# Reading an antibody interface with a Streptomyces STAS domain protein

The target was a STAS domain-containing protein from Streptomyces: MSLDWQYATHRDVVVVTLTGHLGGEALACFVGAIAWVQARSTGPVLLDVTGLISWSTEGEAAVLDAARLLGTQPLALCGISDLPTRAIAANGPNPLSIYPDLDTALDALIPQG

The starting antibody Fv, numbered sequentially along each chain, was: VH: QVQLQESGPGLVKPSETLSLTCTVSGFSVSGARWHWVRQAPGKGLEWLGVIRRSGKTLYNTPFTSRLTISVDTSKNQFSLKLSSVTAADTAVYYCARDRRSTLDHWGQGTLVTVSS VL: EIVLTQSPDFQSVTPKEKVTITCRASQSVIDDLHWYQQKPDQSPKLLIKFASTLESGIPSRFSGSGSGTDFTLTINSLEAEDAATYYCQQSSQMPFTFGQGTKLEIK

This is the structural model for those sequences.
Amino acid sequence: MSLDWQYATHRDVVVVTLTGHLGGEALACFVGAIAWVQARSTGPVLLDVTGLISWSTEGEAAVLDAARLLGTQPLALCGISDLPTRAIAANGPNPLSIYPDLDTALDALIPQG
Amino acid sequence: QVQLQESGPGLVKPSETLSLTCTVSGFSVSGARWHWVRQAPGKGLEWLGVIRRSGKTLYNTPFTSRLTISVDTSKNQFSLKLSSVTAADTAVYYCARDRRSTLDHWGQGTLVTVSS
Amino acid sequence: EIVLTQSPDFQSVTPKEKVTITCRASQSVIDDLHWYQQKPDQSPKLLIKFASTLESGIPSRFSGSGSGTDFTLTINSLEAEDAATYYCQQSSQMPFTFGQGTKLEIK
Repeated sequence: MSLDWQYATHRDVVVVTLTGHLGGEALACFVGAIAWVQARSTGPVLLDVTGLISWSTEGEAAVLDAARLLGTQPLALCGISDLPTRAIAANGPNPLSIYPDLDTALDALIPQG
Repeated sequence: QVQLQESGPGLVKPSETLSLTCTVSGFSVSGARWHWVRQAPGKGLEWLGVIRRSGKTLYNTPFTSRLTISVDTSKNQFSLKLSSVTAADTAVYYCARDRRSTLDHWGQGTLVTVSS
Repeated sequence: EIVLTQSPDFQSVTPKEKVTITCRASQSVIDDLHWYQQKPDQSPKLLIKFASTLESGIPSRFSGSGSGTDFTLTINSLEAEDAATYYCQQSSQMPFTFGQGTKLEIK
């Protein structure tokens, strides 16, 4: 499989770390990981894609759609600076919060308790 | 302007390790993903693998046990090692830059011949 | 892995004519399909990205179209310097794969 994921908790924030390539058959693995996290947590979910080598057009779309899969849990994303973005709006609204890196994202997500 | 240049021995004996270096100028090796692609004489292009500055790699399935791609940020270079070579590994080897999931800059290529 | 099949393998073409090259993927790549030109004894050069987006510096006589599994590279009014081998490549799924190539020659 071209995608690996890991999960860790920082207070009430679940950090899902992706590595490899998000595309093709790996999309089912990604959707499964989101569902697994939703079933086991109630707080914000942060996708850290800093270690992702790349994603396909469908992979980017799946990440944006993950906000809908999580229902009421907020979804945030960090580490996209090197990735091809076609659906993510540079200056417009996105269905999830976007941060430059993990530390910035955690600072934003944790202080609210 | 970005330039990529492959270097290394042009002749390698069977069972030995093929070792190549790609030197990048005009762009930081930390700012992109880096690929190796090869082309056997008279044949098409074959993707070998990719690396990021963090050392994360993905290799094409037939090469997972023999291929190592590495990056040296201090020299602005990345490298390929392919162990246990046979005549089937004779090819022109290209390094290439990946920004935004496309190979937008390529080295000129270097022929490596595997022969006794 | 995704197999890309190009057609034709070889084409001999008169200057100024329109040339069409096709690429078919064994499963959908949506628009993660790219085209490269390789002139004799040279490295490949990116022409078209994401099925239809022309790379900077590439002449407007080149265009790409298609989505899913069927893709086309078009050269409108062929010039002599366009004699080369053309490859499609997908980035939808690892490993990245290339088509077998289409060689264009000038009559």

Every structure and binding verdict here came from computation, and none was measured in an experiment.

## The heavy chain around target Ile53, and the light-chain loops

The first variant carried the heavy-chain swap H:p.Arg52Leu. In CDR-H2, H:Arg52 had hydrogen-bonded to the backbone of target Thr50 and Leu52, rested against Leu52 and Ile53, and formed a salt bridge with Asp82. The variant was a poorer predicted binder, with no reliable pose. Leucine probably gave up those polar contacts without supplying a substitute.

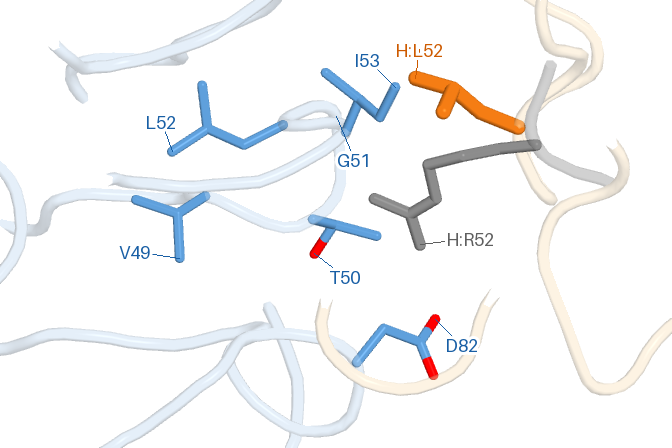
H:p.Arg52Leu near target Thr50, Leu52, Ile53 and Asp82, with the old side chain gray, the new one orange and target residues blue. These views use one predicted model apiece and draw its polar contacts as dashes; the description keeps to bonds found in a majority of the models.

H:p.Val50Leu/L:p.Ser92Tyr changed the light chain too. H:Val50 had touched target Ile53, while L:Ser92 shared a backbone-to-backbone hydrogen bond with target Gly24. The pair was predicted to weaken binding greatly, and the complex could not be modelled confidently. Either larger side chain may have crowded the interface.

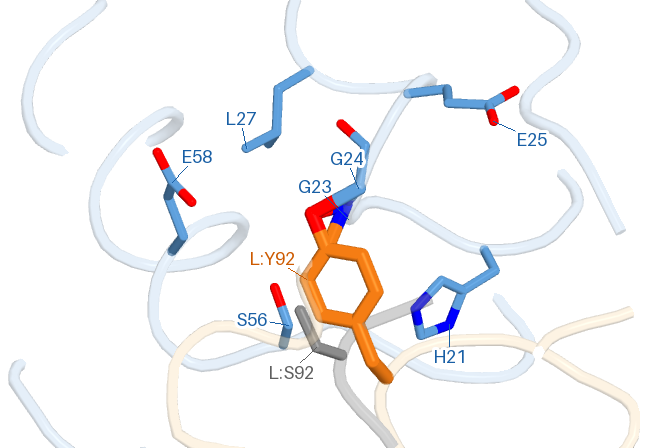
L:p.Ser92Tyr beside target His21, Gly24 and Glu25.

In CDR-L3, L:p.Ser91Leu/L:p.Met94Asn replaced a serine that grazed target His21 and Ser56, and a methionine that lay against His21. This was computed to be strongly unfavorable. No trustworthy pose emerged, so added bulk and lost hydrophobic contact both remained possible causes.

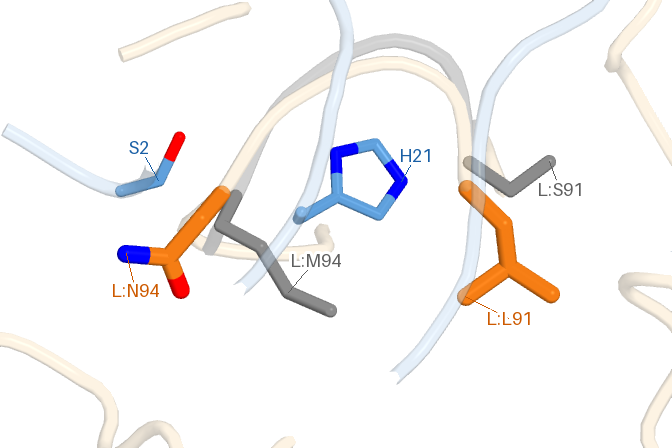
L:p.Ser91Leu/L:p.Met94Asn overlaid on the parent's pose, near target Ser2 and His21.

H:p.Arg33His altered a CDR-H1 arginine that leaned on target Ile53 and hydrogen-bonded to the backbone of Ile53 and Asp82. The result was a much poorer predicted binder whose placement was uncertain. Histidine was plausibly too short to preserve those bonds.

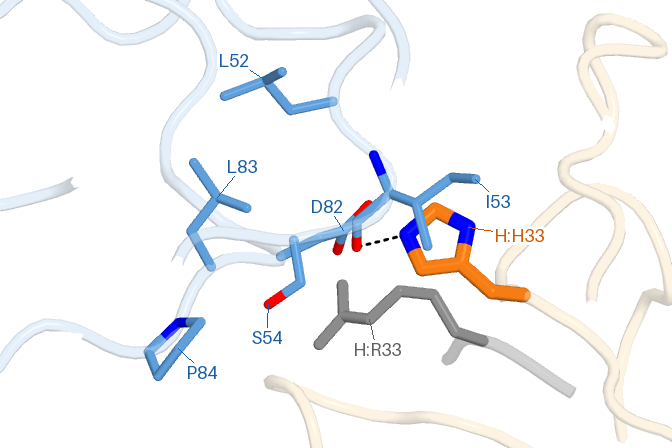
H:p.Arg33His among target Ile53, Ser54 and Asp82.

H:p.Arg33Tyr/L:p.Asp31Gly exchanged the same arginine along with an aspartate that hydrogen-bonded to target Thr57 and paired with Arg86. Predicted binding weakened sharply, leaving no dependable structure. Polar contacts were presumably lost on both chains, though neither swap could be singled out.

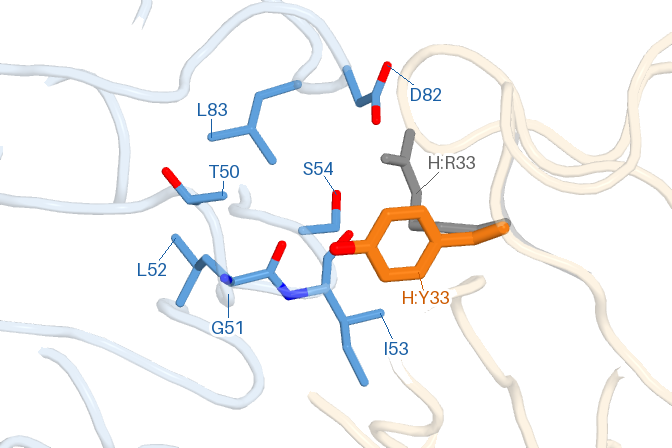
H:p.Arg33Tyr superimposed on the parent's pose, near target Leu52, Ile53 and Asp82.

Next came H:p.Leu58Ile/L:p.Ser92Asn, involving a leucine against target Ile53 and the serine bonded to target Gly24. Together they were computed to be highly unfavorable. Without a credible pose, the contacts offered no explanation.

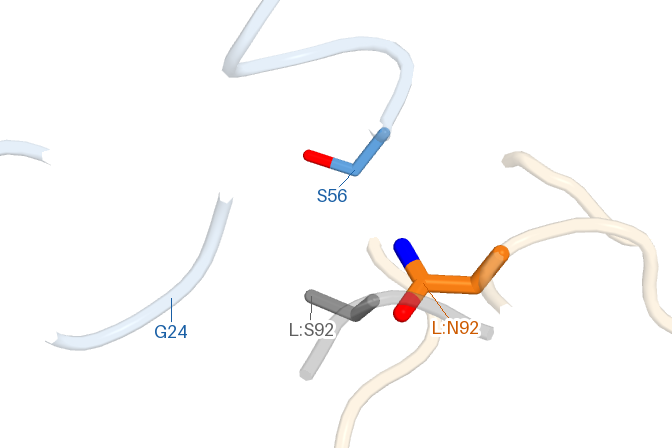
L:p.Ser92Asn with target Gly24 and Ser56.

H:p.Leu58Val shortened only that leucine beside target Ile53. It too was a far poorer predicted binder with an unresolved pose. Valine and isoleucine both branch close to the backbone, so leucine's shape may have mattered. The starting design remained the parent sequence.

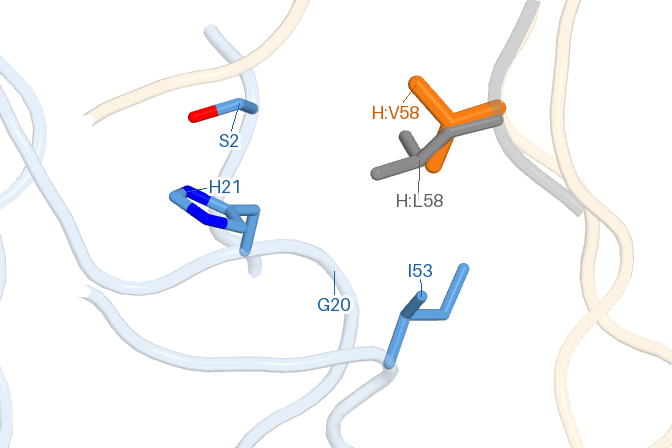
H:p.Leu58Val placed on the parent's pose, beside target Gly20, His21 and Ile53.

## CDR-H2 and CDR-H3

H:p.Arg52Thr/H:p.Asp98Phe replaced the arginine spanning target Thr50, Leu52, Ile53 and Asp82, plus a CDR-H3 aspartate with no consistent target contact. The combination was predicted to strengthen binding greatly and became the parent sequence.

Both new residues met target Ile53, and H:Phe98 also reached Ser54. H:Arg33 traded its backbone bond at target Asp82 for bonds at Thr50 and Leu52, H:Arg99 gained a salt bridge to Asp82, and L:Gln93 lost contact with target Gly24. Neighbors thus appeared to take over the missing arginine's polar work while phenylalanine added hydrophobic cover, although the credit belonged to the pair.

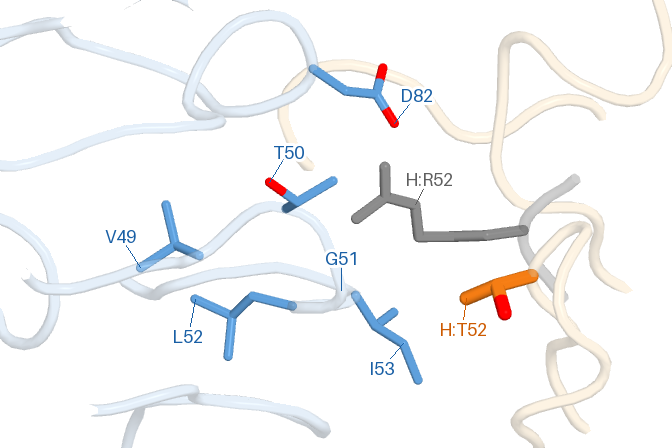
H:p.Arg52Thr near target Thr50, Leu52, Ile53 and Asp82.

## The light chain around target Thr57 and Arg86

L:p.Phe50Val removed a CDR-L2 ring that lay against target Pro84 and Arg86. The swap was computed to be very unfavorable, and no convincing complex formed. Valine probably could not match the broad, flat surface that a ring offers proline and arginine.

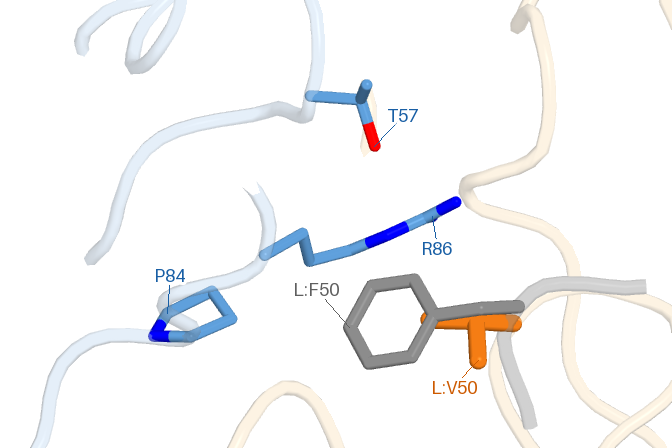
L:p.Phe50Val facing target Thr57, Pro84 and Arg86.

L:p.Asp32Gln/L:p.Phe50Tyr added a hydroxyl to that ring and replaced an aspartate that touched target Ser56 and Thr57, hydrogen-bonding to the threonine's backbone and side chain. This made a much poorer predicted binder, with no settled orientation. Either glutamine's length or the extra hydroxyl might have disturbed a close fit.

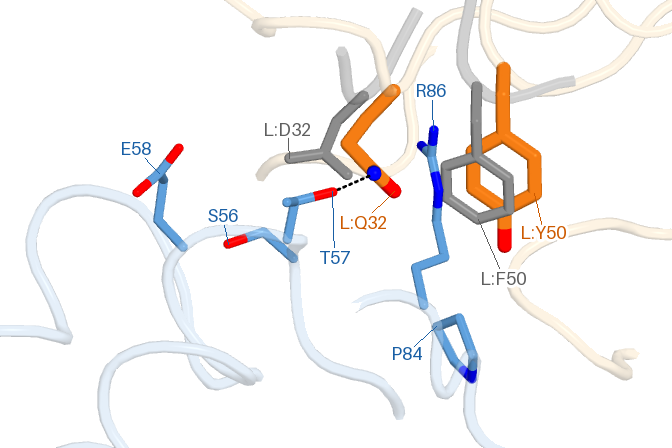
L:p.Asp32Gln/L:p.Phe50Tyr with target Ser56, Thr57, Pro84 and Arg86.

L:p.Asp31Gln neutralized the aspartate linked to target Thr57 and Arg86. It was predicted to weaken binding. Glutamine made only a hydrogen bond to Arg86, and a new salt bridge from H:Arg53 to target Asp82 apparently fell short of repaying the loss.

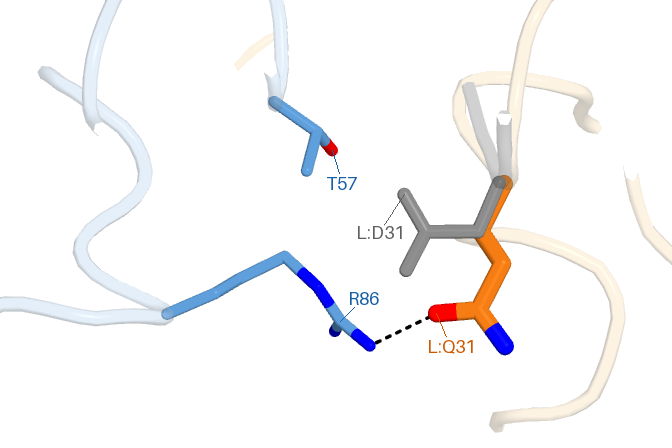
L:p.Asp31Gln beside target Thr57 and Arg86.

H:p.Phe98Ile/L:p.Asp31Ser changed that aspartate together with the ring on target Ile53 and Ser54. Predicted binding was essentially unchanged, and the parent sequence stayed. H:Ile98 kept only Ile53, L:Ser31 hydrogen-bonded to target Arg86, and L:Ser92 lost a backbone bond to target His21. Gains elsewhere may have compensated: H:Arg53 and H:Lys56 formed salt bridges with target Asp82 and Asp4, respectively, and H:Leu58 reached target Gly20.

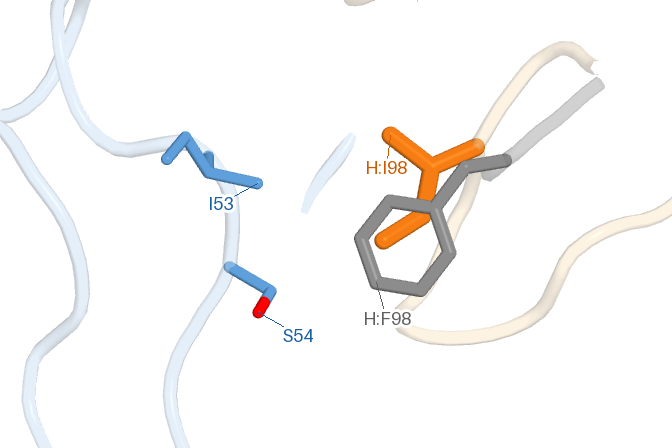
H:p.Phe98Ile next to target Ile53 and Ser54.

L:p.Phe50Glu/L:p.Phe96Ser replaced two rings, the first against target Pro84 and Arg86 and the second against His21. The variant was computed to be markedly unfavorable and could not be placed reliably. Lost aromatic surface likely outweighed any attraction between glutamate and target Arg86.

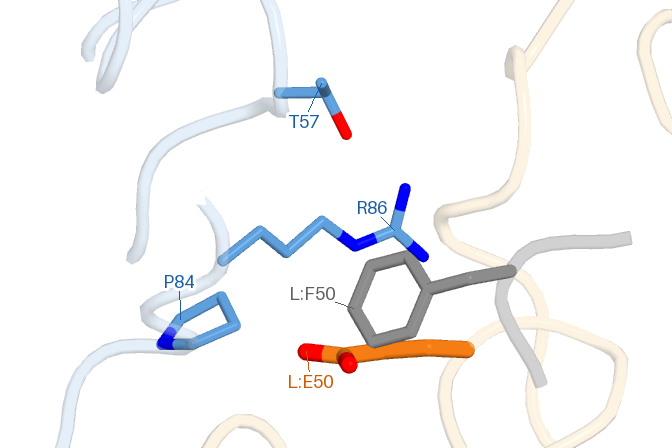
L:p.Phe50Glu near target Thr57, Pro84 and Arg86.

## CDR-H1 and CDR-H2 along the target's Ile53 loop

H:p.Arg33Phe replaced an arginine that by then bonded to the backbone of target Thr50 and Leu52, touched Ile53 and formed a close salt bridge with Asp82. The variant was a better predicted binder and took over as the parent sequence.

The ring settled against target Leu52 and Ile53. H:Arg53 and H:Lys56 gained salt bridges to target Asp82 and Asp4, H:Arg100 met Asp82, and L:Ser92 lost its bond to target His21. Hydrophobic packing probably suited this spot while other residues supplied the charge. Histidine and tyrosine are more polar, but they had also been tried in a different parent, so context may explain the contrast.

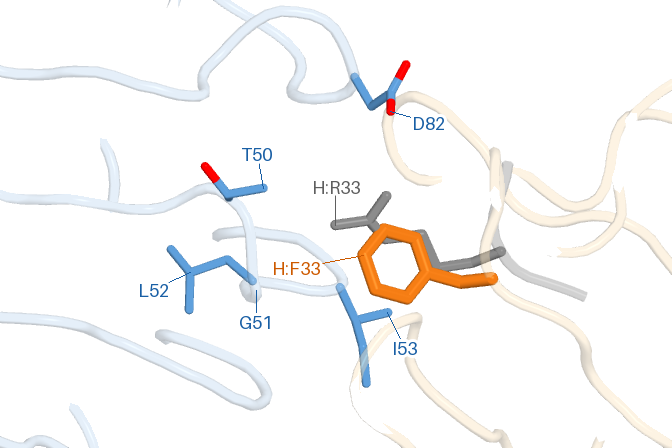
H:p.Arg33Phe among target Thr50, Leu52, Ile53 and Asp82.

H:p.Thr52Glu put an acid in place of a threonine that touched only target Ile53. Computed to be favorable, it was carried into the parent sequence. Glutamate retained that contact and hydrogen-bonded to the backbone of target Gly20, suggesting that its reach helped. Meanwhile H:Phe33 met target Gly51, H:Arg100 met Pro84 and L:Ser92 regained its His21 bond, whereas H:Ser101 lost its bond to target Ser54 and L:Met94 left Ser2.

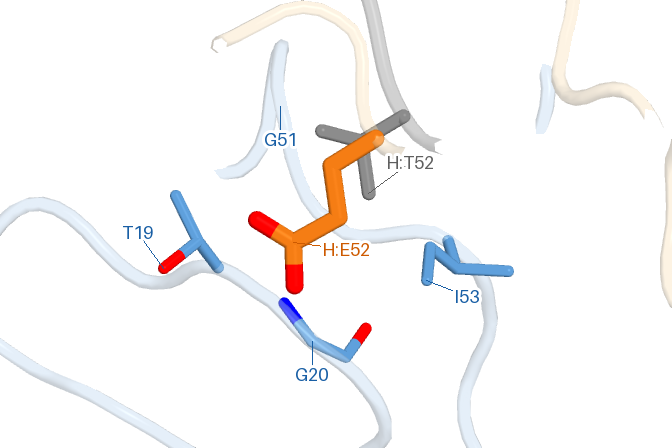
H:p.Thr52Glu with target Thr19, Gly20, Gly51 and Ile53.

H:p.His35Val changed a histidine that only brushed target Ile53. It made no appreciable difference to predicted binding and was not kept. Valine found no lasting contact. H:Ser101 exchanged target Pro84 for Ser54, L:Met94 recovered target Ser2 and L:Ser92 released His21, shifts that seemingly cancelled out.

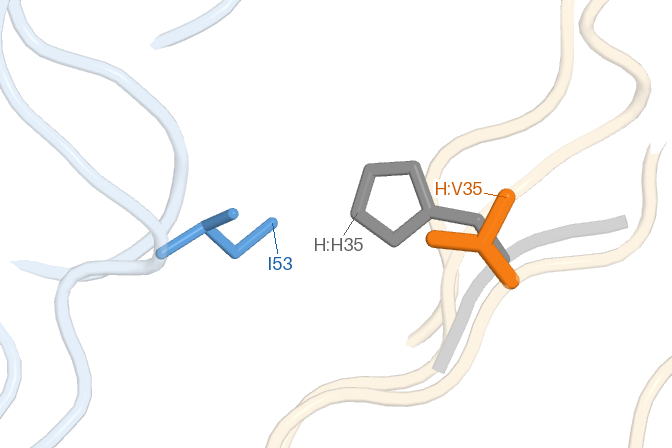
H:p.His35Val beside target Ile53.

## CDR-L1 at target Ser56 and Thr57

L:p.Asp32Gln, this time alone, replaced the aspartate that touched target Ser56, bonded to Thr57's backbone and side chain, and now also paired with Arg86. The swap was predicted to weaken binding severely, with no well-defined pose. A longer, neutral side chain probably could not reproduce that network.

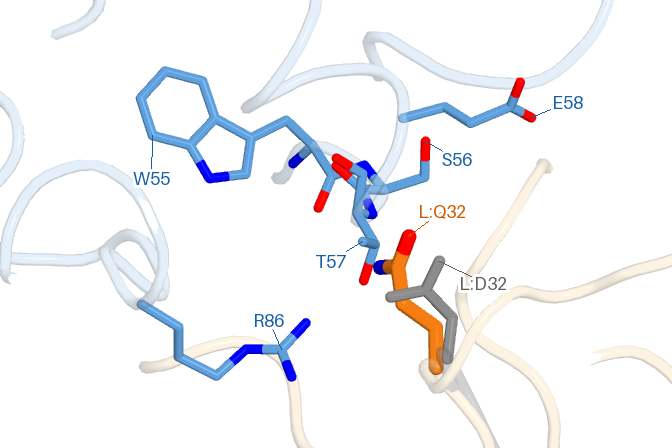
L:p.Asp32Gln laid onto the parent's pose, near target Ser56, Thr57 and Arg86.

## The whole interface

The best design carried H:p.Arg33Phe/H:p.Arg52Glu/H:p.Asp98Phe and an unchanged light chain. It was a far better predicted binder than the start, with a confidently modelled interface.

Its sequence was: VH: QVQLQESGPGLVKPSETLSLTCTVSGFSVSGAFWHWVRQAPGKGLEWLGVIERSGKTLYNTPFTSRLTISVDTSKNQFSLKLSSVTAADTAVYYCARFRRSTLDHWGQGTLVTVSS VL: EIVLTQSPDFQSVTPKEKVTITCRASQSVIDDLHWYQQKPDQSPKLLIKFASTLESGIPSRFSGSGSGTDFTLTINSLEAEDAATYYCQQSSQMPFTFGQGTKLEIK

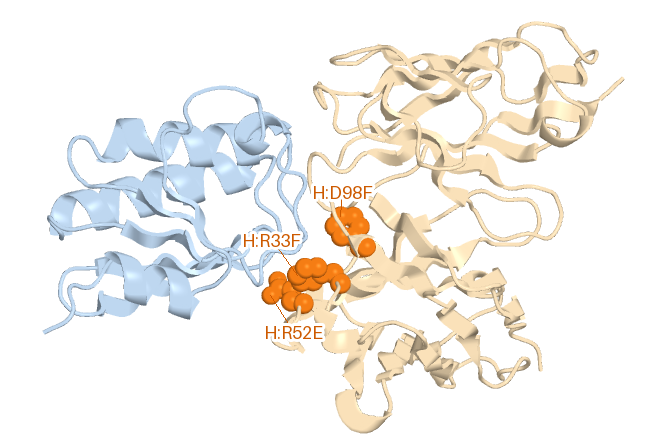
The final complex, with the target pale blue, the binder pale orange and side chains that differ from the start as orange spheres.

Around target Ile53, the predictions favored hydrophobic cover from H:Phe33, H:Val50 and H:Phe98, with H:Glu52 reaching to the backbone of target Gly20. Isoleucine at H:98 was tolerated in one paired swap. Basic residues complemented the target's acids, H:Arg53 and H:Arg99 at Asp82 and H:Lys56 at Asp4.

On the light chain, they favored short acids near target Thr57 and Arg86, L:Asp32 more strictly than L:Asp31. They also kept L:Phe50 against target Pro84 and Arg86, and hydrophobic L:Met94 and L:Phe96 at target His21. They argued against glutamine at L:31 or L:32, losing the ring at L:50 and, in the starting context, shortening H:Leu58 or placing histidine at H:33 or leucine at H:52. Larger residues at L:91 and L:92 also looked worth avoiding, although that evidence came only from paired swaps.